Mutations in an antibody Fv against the CPSF30 YTH domain

The target is the YTH domain of the 30-kDa cleavage and polyadenylation specificity factor (CPSF30) of Arabidopsis thaliana. The site spans the end of a helix, a strand and neighbouring loops, one rich in glycine.

Target sequence: NRYFVVKSNNRENFELSVQQGVWATQRSNEAKLNEAFDSVENVILIFSVNRTRHFQGCAKMTSRIGGYIGGGNWKHEHGTAQYGRNFSVKWLKLCELSFHKTRNLRNPYNENLPVKISRDCQELEPSVGEQLASLL

Starting Fv: VH: QVQLVQSGAEVKKPGASVKVSCKASGYTFTDYYINWMRQAPGQGLEWMGWINPFFGIPTYADKFQGRVTFTLDTSISTAYMELSRLRSDDTAVYYCARNEYARFYFDYWGQGTLVTVSS VL: DVVMTQSPLSLPVTLGQPASISCRSSQSLLNNNGYNGLHWYLQKPGQSPQLLIYLASKRFSGVPDRFSGSGSGTDFTLKISRVEAEDVGVYYCMQSLSFPLTFGQGTKLEIK

Structure prediction before any mutation:
Amino acid sequence: NRYFVVKSNNRENFELSVQQGVWATQRSNEAKLNEAFDSVENVILIFSVNRTRHFQGCAKMTSRIGGYIGGGNWKHEHGTAQYGRNFSVKWLKLCELSFHKTRNLRNPYNENLPVKISRDCQELEPSVGEQLASLL
Amino acid sequence: QVQLVQSGAEVKKPGASVKVSCKASGYTFTDYYINWMRQAPGQGLEWMGWINPFFGIPTYADKFQGRVTFTLDTSISTAYMELSRLRSDDTAVYYCARNEYARFYFDYWGQGTLVTVSS
Amino acid sequence: DVVMTQSPLSLPVTLGQPASISCRSSQSLLNNNGYNGLHWYLQKPGQSPQLLIYLASKRFSGVPDRFSGSGSGTDFTLKISRVEAEDVGVYYCMQSLSFPLTFGQGTKLEIK
């Protein structure tokens, strides 16, 4: 498995993702997610809605980015980058996990910083990703 | 061979409720959404909504919000649509159909269930 | 809601001749990935609908190549190059870009 923290700019887009089974990231993140999708059986996306100080769940990436993927009438926040292409996800867990409960998880792939300090599409070292996913 | 098999025809009086079942076979039930459509006699198709098969989270078209309930029993690969406070203009054939995650077209449909609402 | 408008609503055709059905949407159906969320179904007499064309132009498995779809944005066309008796029924377009999912009114194809 490979694990990534993904950020939603707002709760509306997170909820749309849960409803429709789709996601989109910034174009600059597409290549690394596609590389991960091609390299392992399971790419797990661990979601946090910005400014909530919580993780809201995880989904499995179920398609490459691109191709026919419908839906995704994303709400754009002023001053943020445009969304890239849609891809399919299968939601696995829904929760509200406080960042406080993750305070002891540090990511070697991000200068050993706490997992709560993750930019969108930050990869987690696999054992850390597994531990974070288990808390959800 | 993918199949969606629906429950039999129903006759109901105004004010009653009806529950239609849709039993899936030939595929992994939790990989596909179940949609409900209806078709009044001599009329076109109308989408009523769908249900996320893994969490059982429905989305309803606004027209039916408050009167329709979608549920699942994943242990027997079956989806249900319940429509309450029936009126004569709810007389229609009700269809279930599936779509794959994020691919919003219906590749397989149930055979349809006629619901007749008359006094 | 996205309104889907089909024309004609009734289409009598001579066996072996071409047929063409138009579908227009009140909004563009082109998504972020460059695909149109527009699909065509056929409902034969006494049957449930069946998928013919998805993504405006892609034939579903088992659909004969005499069926083709084209168009983008708001204007879409289903063509049957040579109508056969088994093609009789009502054709529906459906958009899947926005909720609620919405269908056109239907086009009844008949052999004259």

All structures and outcomes here are predictions, untested by experiment. Numbering is sequential along each chain. Antibody residues are marked heavy or light, and all others belong to the target. Each mutant is made from, and compared with, the best design so far, called the incumbent.

Mutant 1 combines light Y35N and F99Y. Light Tyr35 rests on target Gly67 and Tyr68, and light Phe99 on Gln20. The mutant scores far below the starting design. No reliable binding arrangement emerges, so contacts cannot explain the loss.

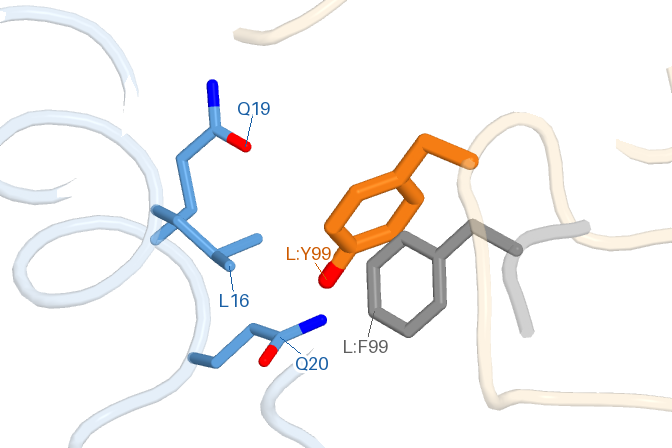
Light F99Y near target Leu16, Gln19 and Gln20, with the old side chain gray, the new one orange and target residues blue. Dashes in these pictures mark polar contacts in a single prediction; the text counts only contacts that most of the models share.

Mutant 2 carries heavy R103I and light G37V. Heavy Arg103 grazes Tyr68 and Ile69, while light Gly37 has no consistent partner. The prediction is essentially unchanged. Light Val37 reaches Gly70, but heavy Tyr33 and Asn52 lose hydrogen bonds to the backbone of Gly21 and Val18, so gains and losses may cancel.

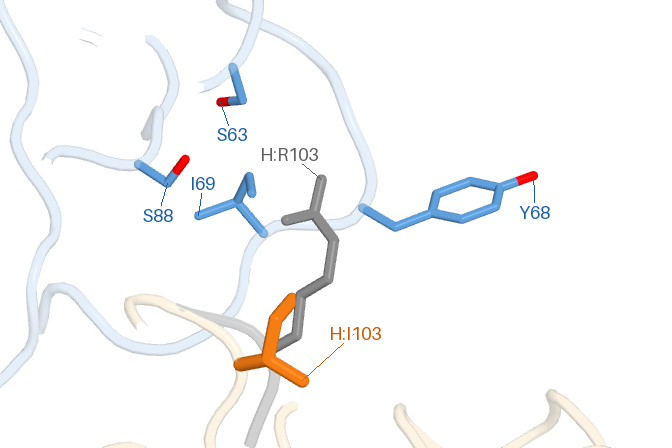
Heavy R103I beside target Tyr68 and Ile69.

Mutant 3 introduces heavy N52I and A102M. Heavy Asn52 hydrogen-bonds to the Val18 backbone; heavy Ala102 sits against Ile69 and Ser88 and bonds backbone to backbone with Gly70. The modelled interaction gets much weaker, and the Fv cannot be placed with confidence. Loss of the polar amide or a poor fit of methionine could be responsible.

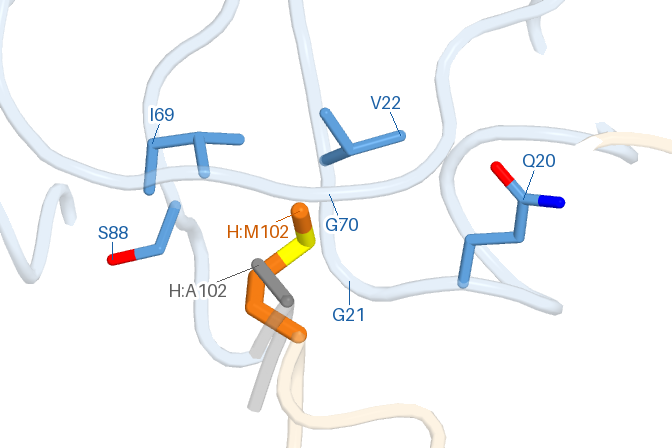
Heavy A102M among target Ile69, Gly70 and Ser88.

Mutant 4 alters CDR-H2 with heavy F55I and T59S. Heavy Phe55 covers the strand from Trp91 to Leu94, and heavy Thr59 brushes Gln19. This pair comes out behind in the prediction. The Fv docks differently, with heavy Ile55 against His54 and Glu96 and heavy Ser59 bonded to Glu12, suggesting that the ring helps anchor the original arrangement.

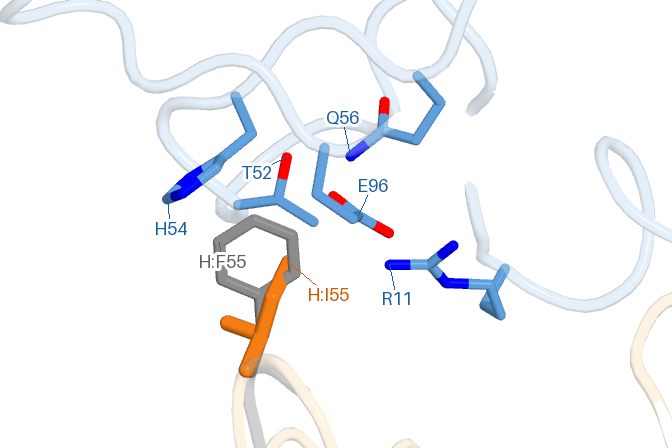
Heavy F55I near target His54 and Glu96, with the old binder superposed on the new pose.

In mutant 5, heavy F54D replaces a ring lying on Lys90 and Leu92, and heavy A102I enlarges the residue beside Ile69 and Ser88. Together they are expected to hurt greatly. No dependable complex results; burying a charge or crowding the loop with a branched side chain are possible causes.

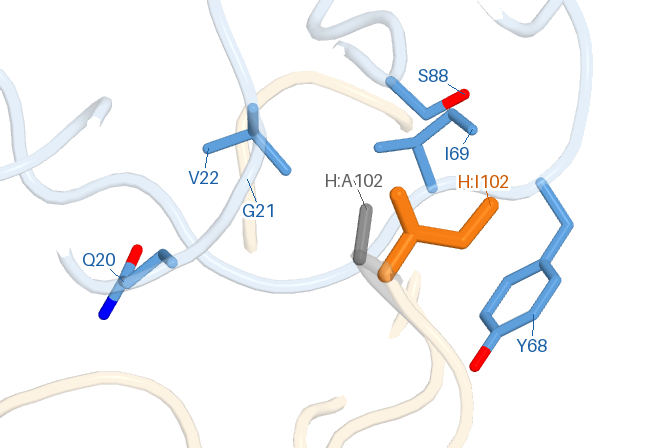
Heavy A102I near target Val22, Ile69 and Ser88.

Mutant 6 changes CDR-L3 through light L97I and F99L. Light Leu97 skims Gly71, and light Phe99 lies against Gln20. It scores slightly above the incumbent and replaces it. Light Leu99 now meets Gln19, light Ile97 has no stable contact, and the heavy-chain hydrogen bonds to Val18 and Gly21 disappear. Leucine may fit the helix end better, although the contacts do not clearly explain the gain.

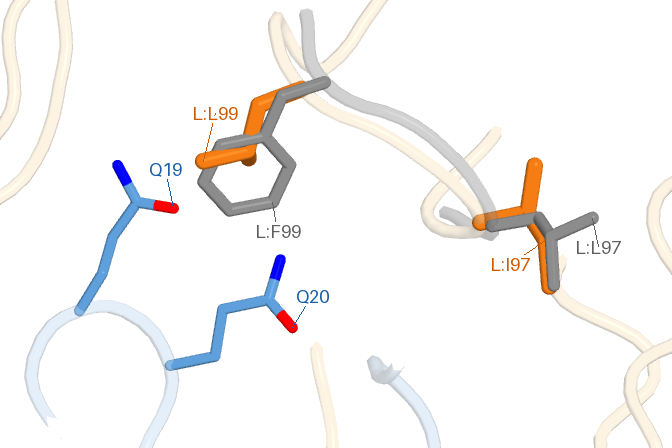
Light F99L and L97I with target Gln19 and Gln20.

Mutant 7 pairs heavy W50G with light N31F. Heavy Trp50 covers Gln19 and Gln20 and bonds to the Gln19 backbone, while light Asn31 bonds to the Ile69 backbone. The mutant comes out far behind in the prediction, without a credible docking. Glycine may leave a cavity, and a phenyl ring cannot replace an amide's hydrogen bond.

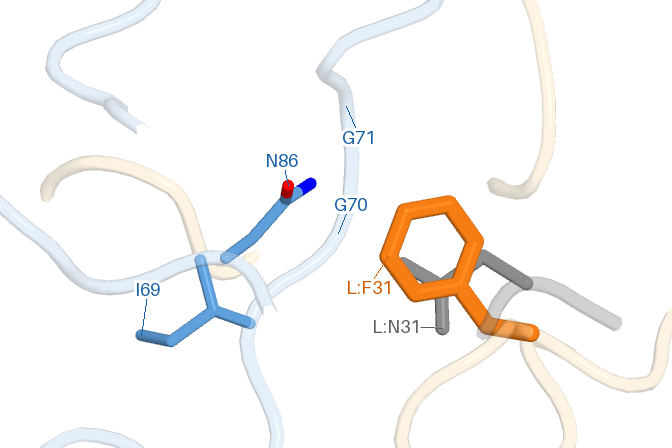
Light N31F beside target Ile69, Gly70 and Gly71.

Mutant 8 carries heavy T59L and R103L. Heavy Thr59 leans on Gln19, and heavy Arg103 lightly contacts Ser63, Tyr68, Ile69 and Ser88. The modelled interaction gets weaker. The leucines find no new partners and heavy Trp50 leaves Gln20, so the added hydrophobic surface seems to offer little.

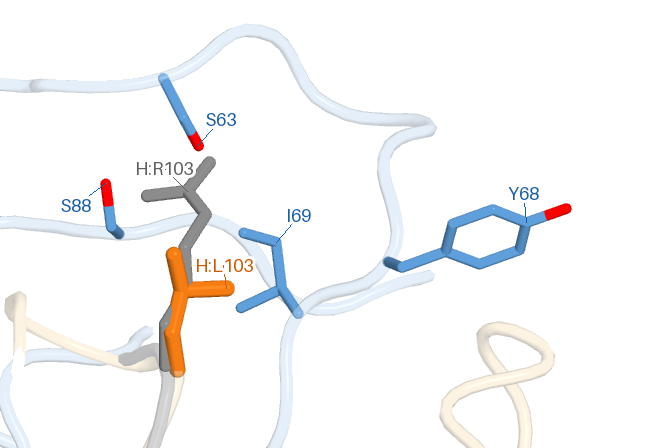
Heavy R103L near target Ser63, Tyr68, Ile69 and Ser88.

Mutant 9 joins heavy E100R, at a position without lasting target contact, to light Y35N, whose tyrosine rests on Tyr68. It scores about level with the incumbent, which stays. Light Asn35 keeps the Tyr68 contact and bonds to the Gly67 backbone, while heavy Tyr101 gains Thr62 and Ser88. This tolerance casts suspicion on light F99Y in mutant 1, though the backgrounds differ.

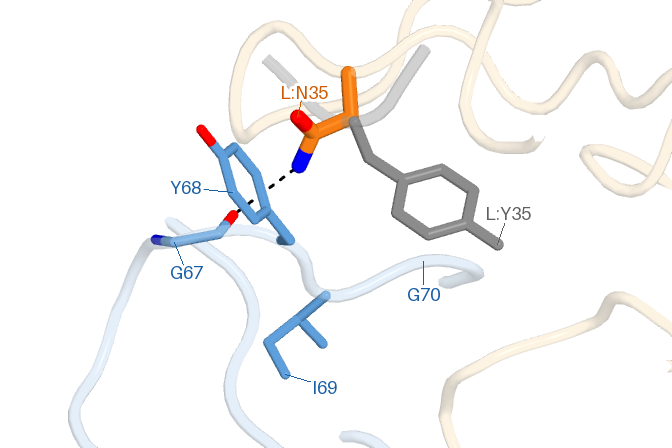
Light Y35N beside target Gly67 and Tyr68.

Mutant 10 makes heavy Y33I and Y101F. Heavy Tyr33 presses on Gln19 and bonds to its backbone, and heavy Tyr101 lies against Lys90. The modelled interaction gets stronger, and both mutations are carried forward. Heavy Ile33 only grazes Gln19, and heavy Phe101 moves onto Gly21. CDR-H2 trades contacts with Leu92 and Lys93 for Val18 and Gln19, restoring the heavy Asn52 hydrogen bond. The smaller, less polar pair may let the heavy chain settle against the helix end.

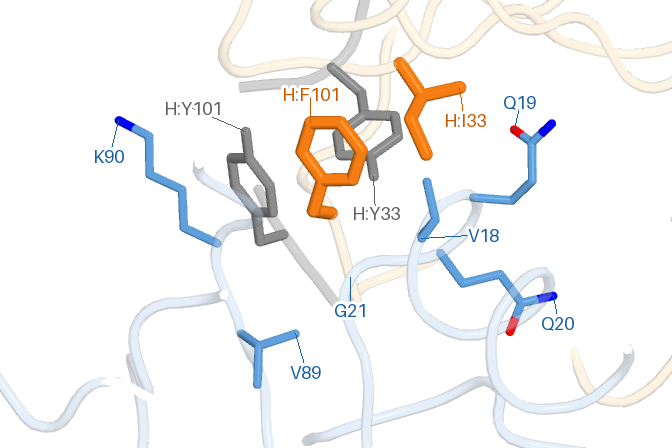
Heavy Y101F and Y33I with target Gln19, Gly21 and Lys90.

Mutant 11 combines heavy P58T and light N33Y. Heavy Pro58 just reaches Gln19; light Asn33 nestles against Gly66, Arg85 and Asn86 and bonds to the backbone of Gly66, Gly67 and Asn86. The result scores far below the incumbent. Heavy Thr58 loses steady contact, light Tyr33 bonds instead to the Tyr83 and Gly84 backbone, and light Asn31 and Asn32 lose their backbone bonds. The bulky ring probably disrupts the CDR-L1 network.

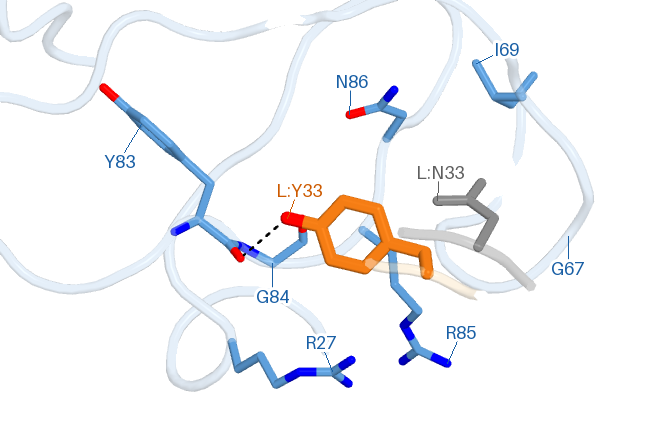
Light N33Y among target Tyr83, Gly84, Arg85 and Asn86.

Mutant 12 introduces light K58Y and I97S. Light Lys58 lies along Tyr68 and hydrogen-bonds to it, while light Ile97 brushes Asn73. The pair is expected to make little difference and is not kept. Light Tyr58 retains the packing without the bond, and light Ser97 remains peripheral. Added heavy-chain contacts with Ile69, Leu92 and Lys93 may compensate.

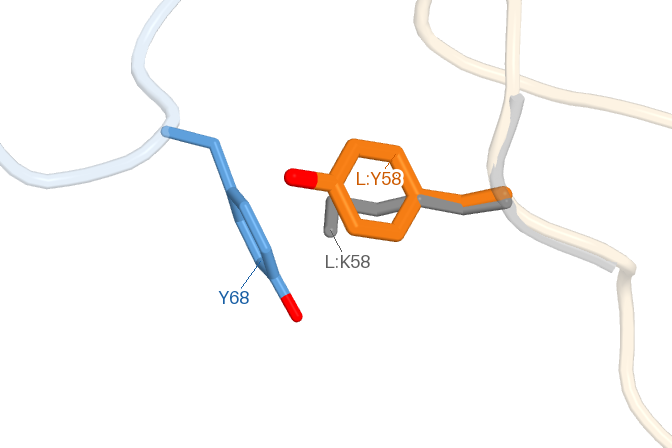
Light K58Y beside target Tyr68.

In mutant 13, heavy I57Q and F101T replace side chains resting on Gln19 and Gly21, respectively. The mutant comes out behind in the prediction. Both new residues make only glancing contacts, and CDR-H2 gives up Val18 while gaining on the strand. Nonpolar bulk at these positions may hold the heavy chain at the helix.

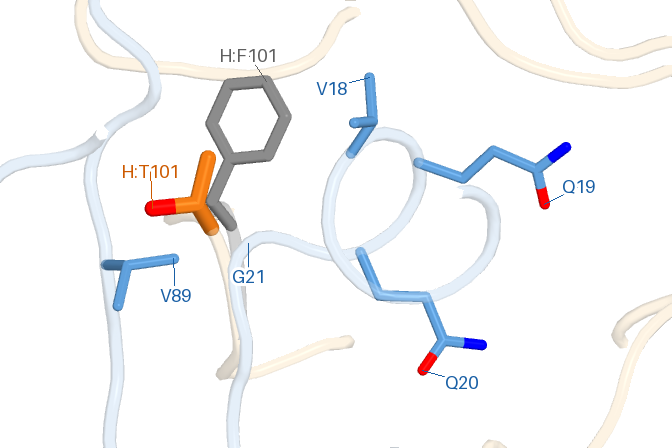
Heavy F101T near target Gln20, Gly21 and Val89.

Mutant 14 carries heavy W50Q and A102Q. Heavy Trp50 contacts Gln20; heavy Ala102 touches Ser88 and bonds backbone to backbone with Gln20 and Gly70. The modelled interaction holds about steady, and the incumbent remains. Heavy Gln50 scarcely reaches Gln19, but heavy Gln102 keeps the backbone bonds and adds others to Gly21 and Val89, perhaps offsetting the lost ring. Size alone at heavy position 102 therefore seems not to explain mutants 3 and 5.

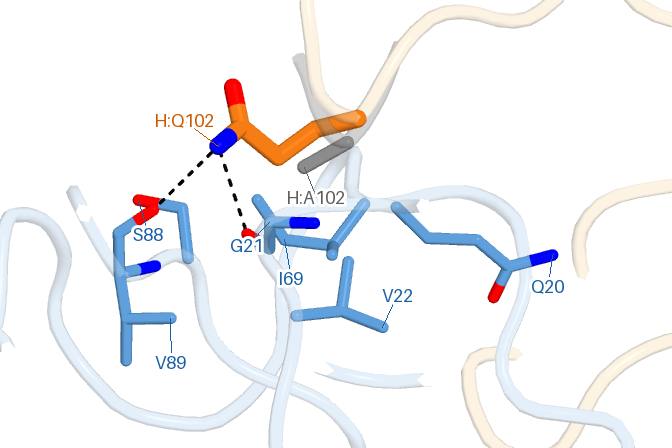
Heavy A102Q among target Gly21, Val22, Ser88 and Val89.

Mutant 15 pairs heavy R103W with light K58M. Both original residues hydrogen-bond to Tyr68, the arginine to its backbone. The combination is expected to hurt, though with some doubt. Heavy Trp103 lies on Tyr68 and Ile69, light Met58 hardly touches Tyr68, and light Leu55 no longer rests there. The new packing may not repay the lost polar contacts.

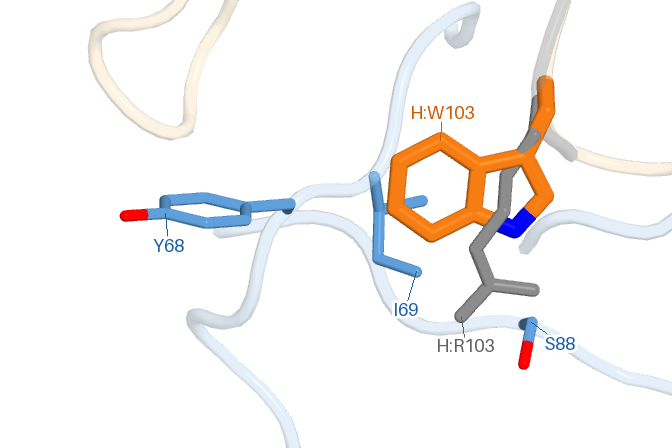
Heavy R103W near target Tyr68, Ile69 and Ser88.

Mutant 16 alters CDR-L1 with light Y35N and G37L. Light Tyr35 covers Gly67 and Tyr68, whereas light Gly37 lacks a regular partner. It comes out ahead in the prediction and becomes the incumbent. Light Asn35 bonds to the Gly67 backbone while staying on Tyr68, light Leu37 meets Gly70, and heavy Phe54 regains Leu92. Leucine plausibly fills space over the target glycine. However, mutants 2 and 9 make similar light-chain contacts without gain, so the combination or background may matter.

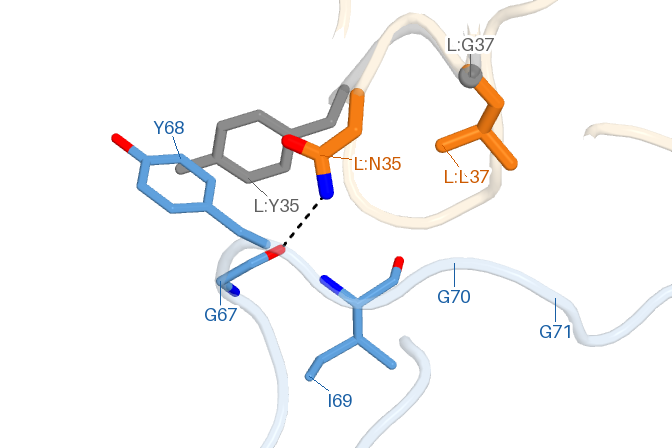
Light Y35N and G37L beside target Gly67, Tyr68 and Gly70.

Mutant 17 makes heavy F54N and I57L. Heavy Phe54 sits on Leu92, and heavy Ile57 lies against Gln19, bonding to it through its own backbone. The mutant probably scores below the incumbent. Heavy Asn54 meets Lys90, heavy Leu57 only skims Val18 and Leu94, and heavy Asn52 and Phe55 release Val18. Side-chain shape may matter here as well as hydrophobicity.

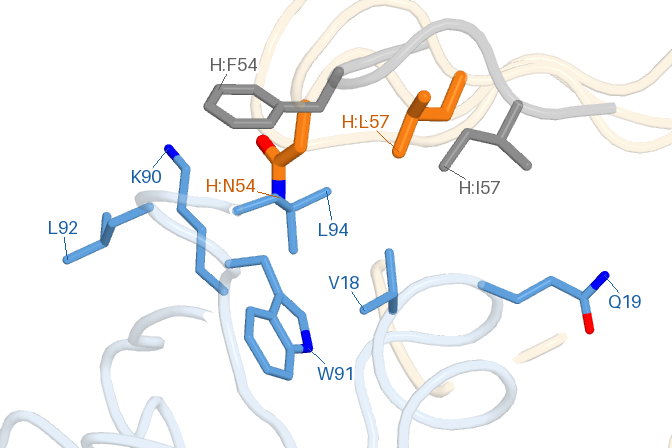
Heavy I57L and F54N with target Val18, Gln19, Lys90 and Leu92.

Mutant 18 combines heavy I33N and F54V, where the isoleucine grazes Gln19 and the phenylalanine covers Leu92. The modelled interaction gets weaker. Heavy Asn33 stays marginal, heavy Val54 merely brushes Lys90 and Trp91, and CDR-H2 again loses Val18. Both replacements of heavy Phe54 in this background share that loss, hinting that the ring positions the loop, though neither is tested alone.

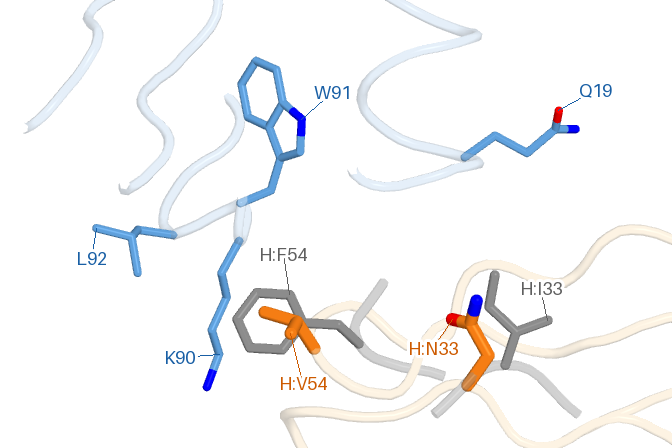
Heavy F54V and I33N with target Gln19, Lys90, Trp91 and Leu92.

The best design overall is mutant 16, carrying heavy Y33I and Y101F with light Y35N, G37L, L97I and F99L. It scores far above the start, and its interface is predicted with confidence.

Final Fv: VH: QVQLVQSGAEVKKPGASVKVSCKASGYTFTDYIINWMRQAPGQGLEWMGWINPFFGIPTYADKFQGRVTFTLDTSISTAYMELSRLRSDDTAVYYCARNEFARFYFDYWGQGTLVTVSS VL: DVVMTQSPLSLPVTLGQPASISCRSSQSLLNNNGNNLLHWYLQKPGQSPQLLIYLASKRFSGVPDRFSGSGSGTDFTLKISRVEAEDVGVYYCMQSISLPLTFGQGTKLEIK

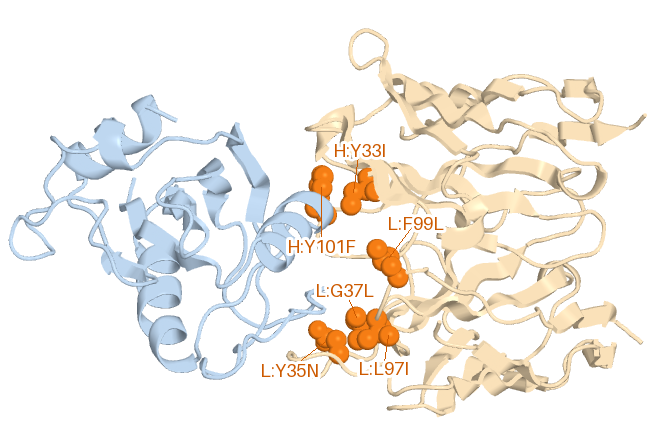
The final complex, with the target pale blue, the binder pale orange and side chains that differ from the start as orange spheres.

Along the target's loops, the predictions favor small amides that bond to exposed backbone, as light Asn31, Asn32, Asn33 and Asn35 do. They also favor nonpolar cover for Gly70 from light Leu37 and heavy Phe104, and a mix of packing and hydrogen bonding at Tyr68 from light Leu55 and Lys58. Heavy position 102 bridges Gln20 and Gly70 through its backbone, with either alanine or glutamine.

At the helix end, the preferred set is hydrophobic heavy Ile57 and Phe101 beside the hydrogen-bonding heavy Asn52. On the strand, it is aromatic heavy Phe54 and Phe55, with heavy Asp31 forming a salt bridge to Lys90. The predictions argue against aromatic rings at light positions 31 and 33, smaller residues at heavy 54, 55 and 101, glycine at heavy 50, and large hydrophobic residues at heavy 102. Because every mutation comes with a partner, each single-position preference remains an inference.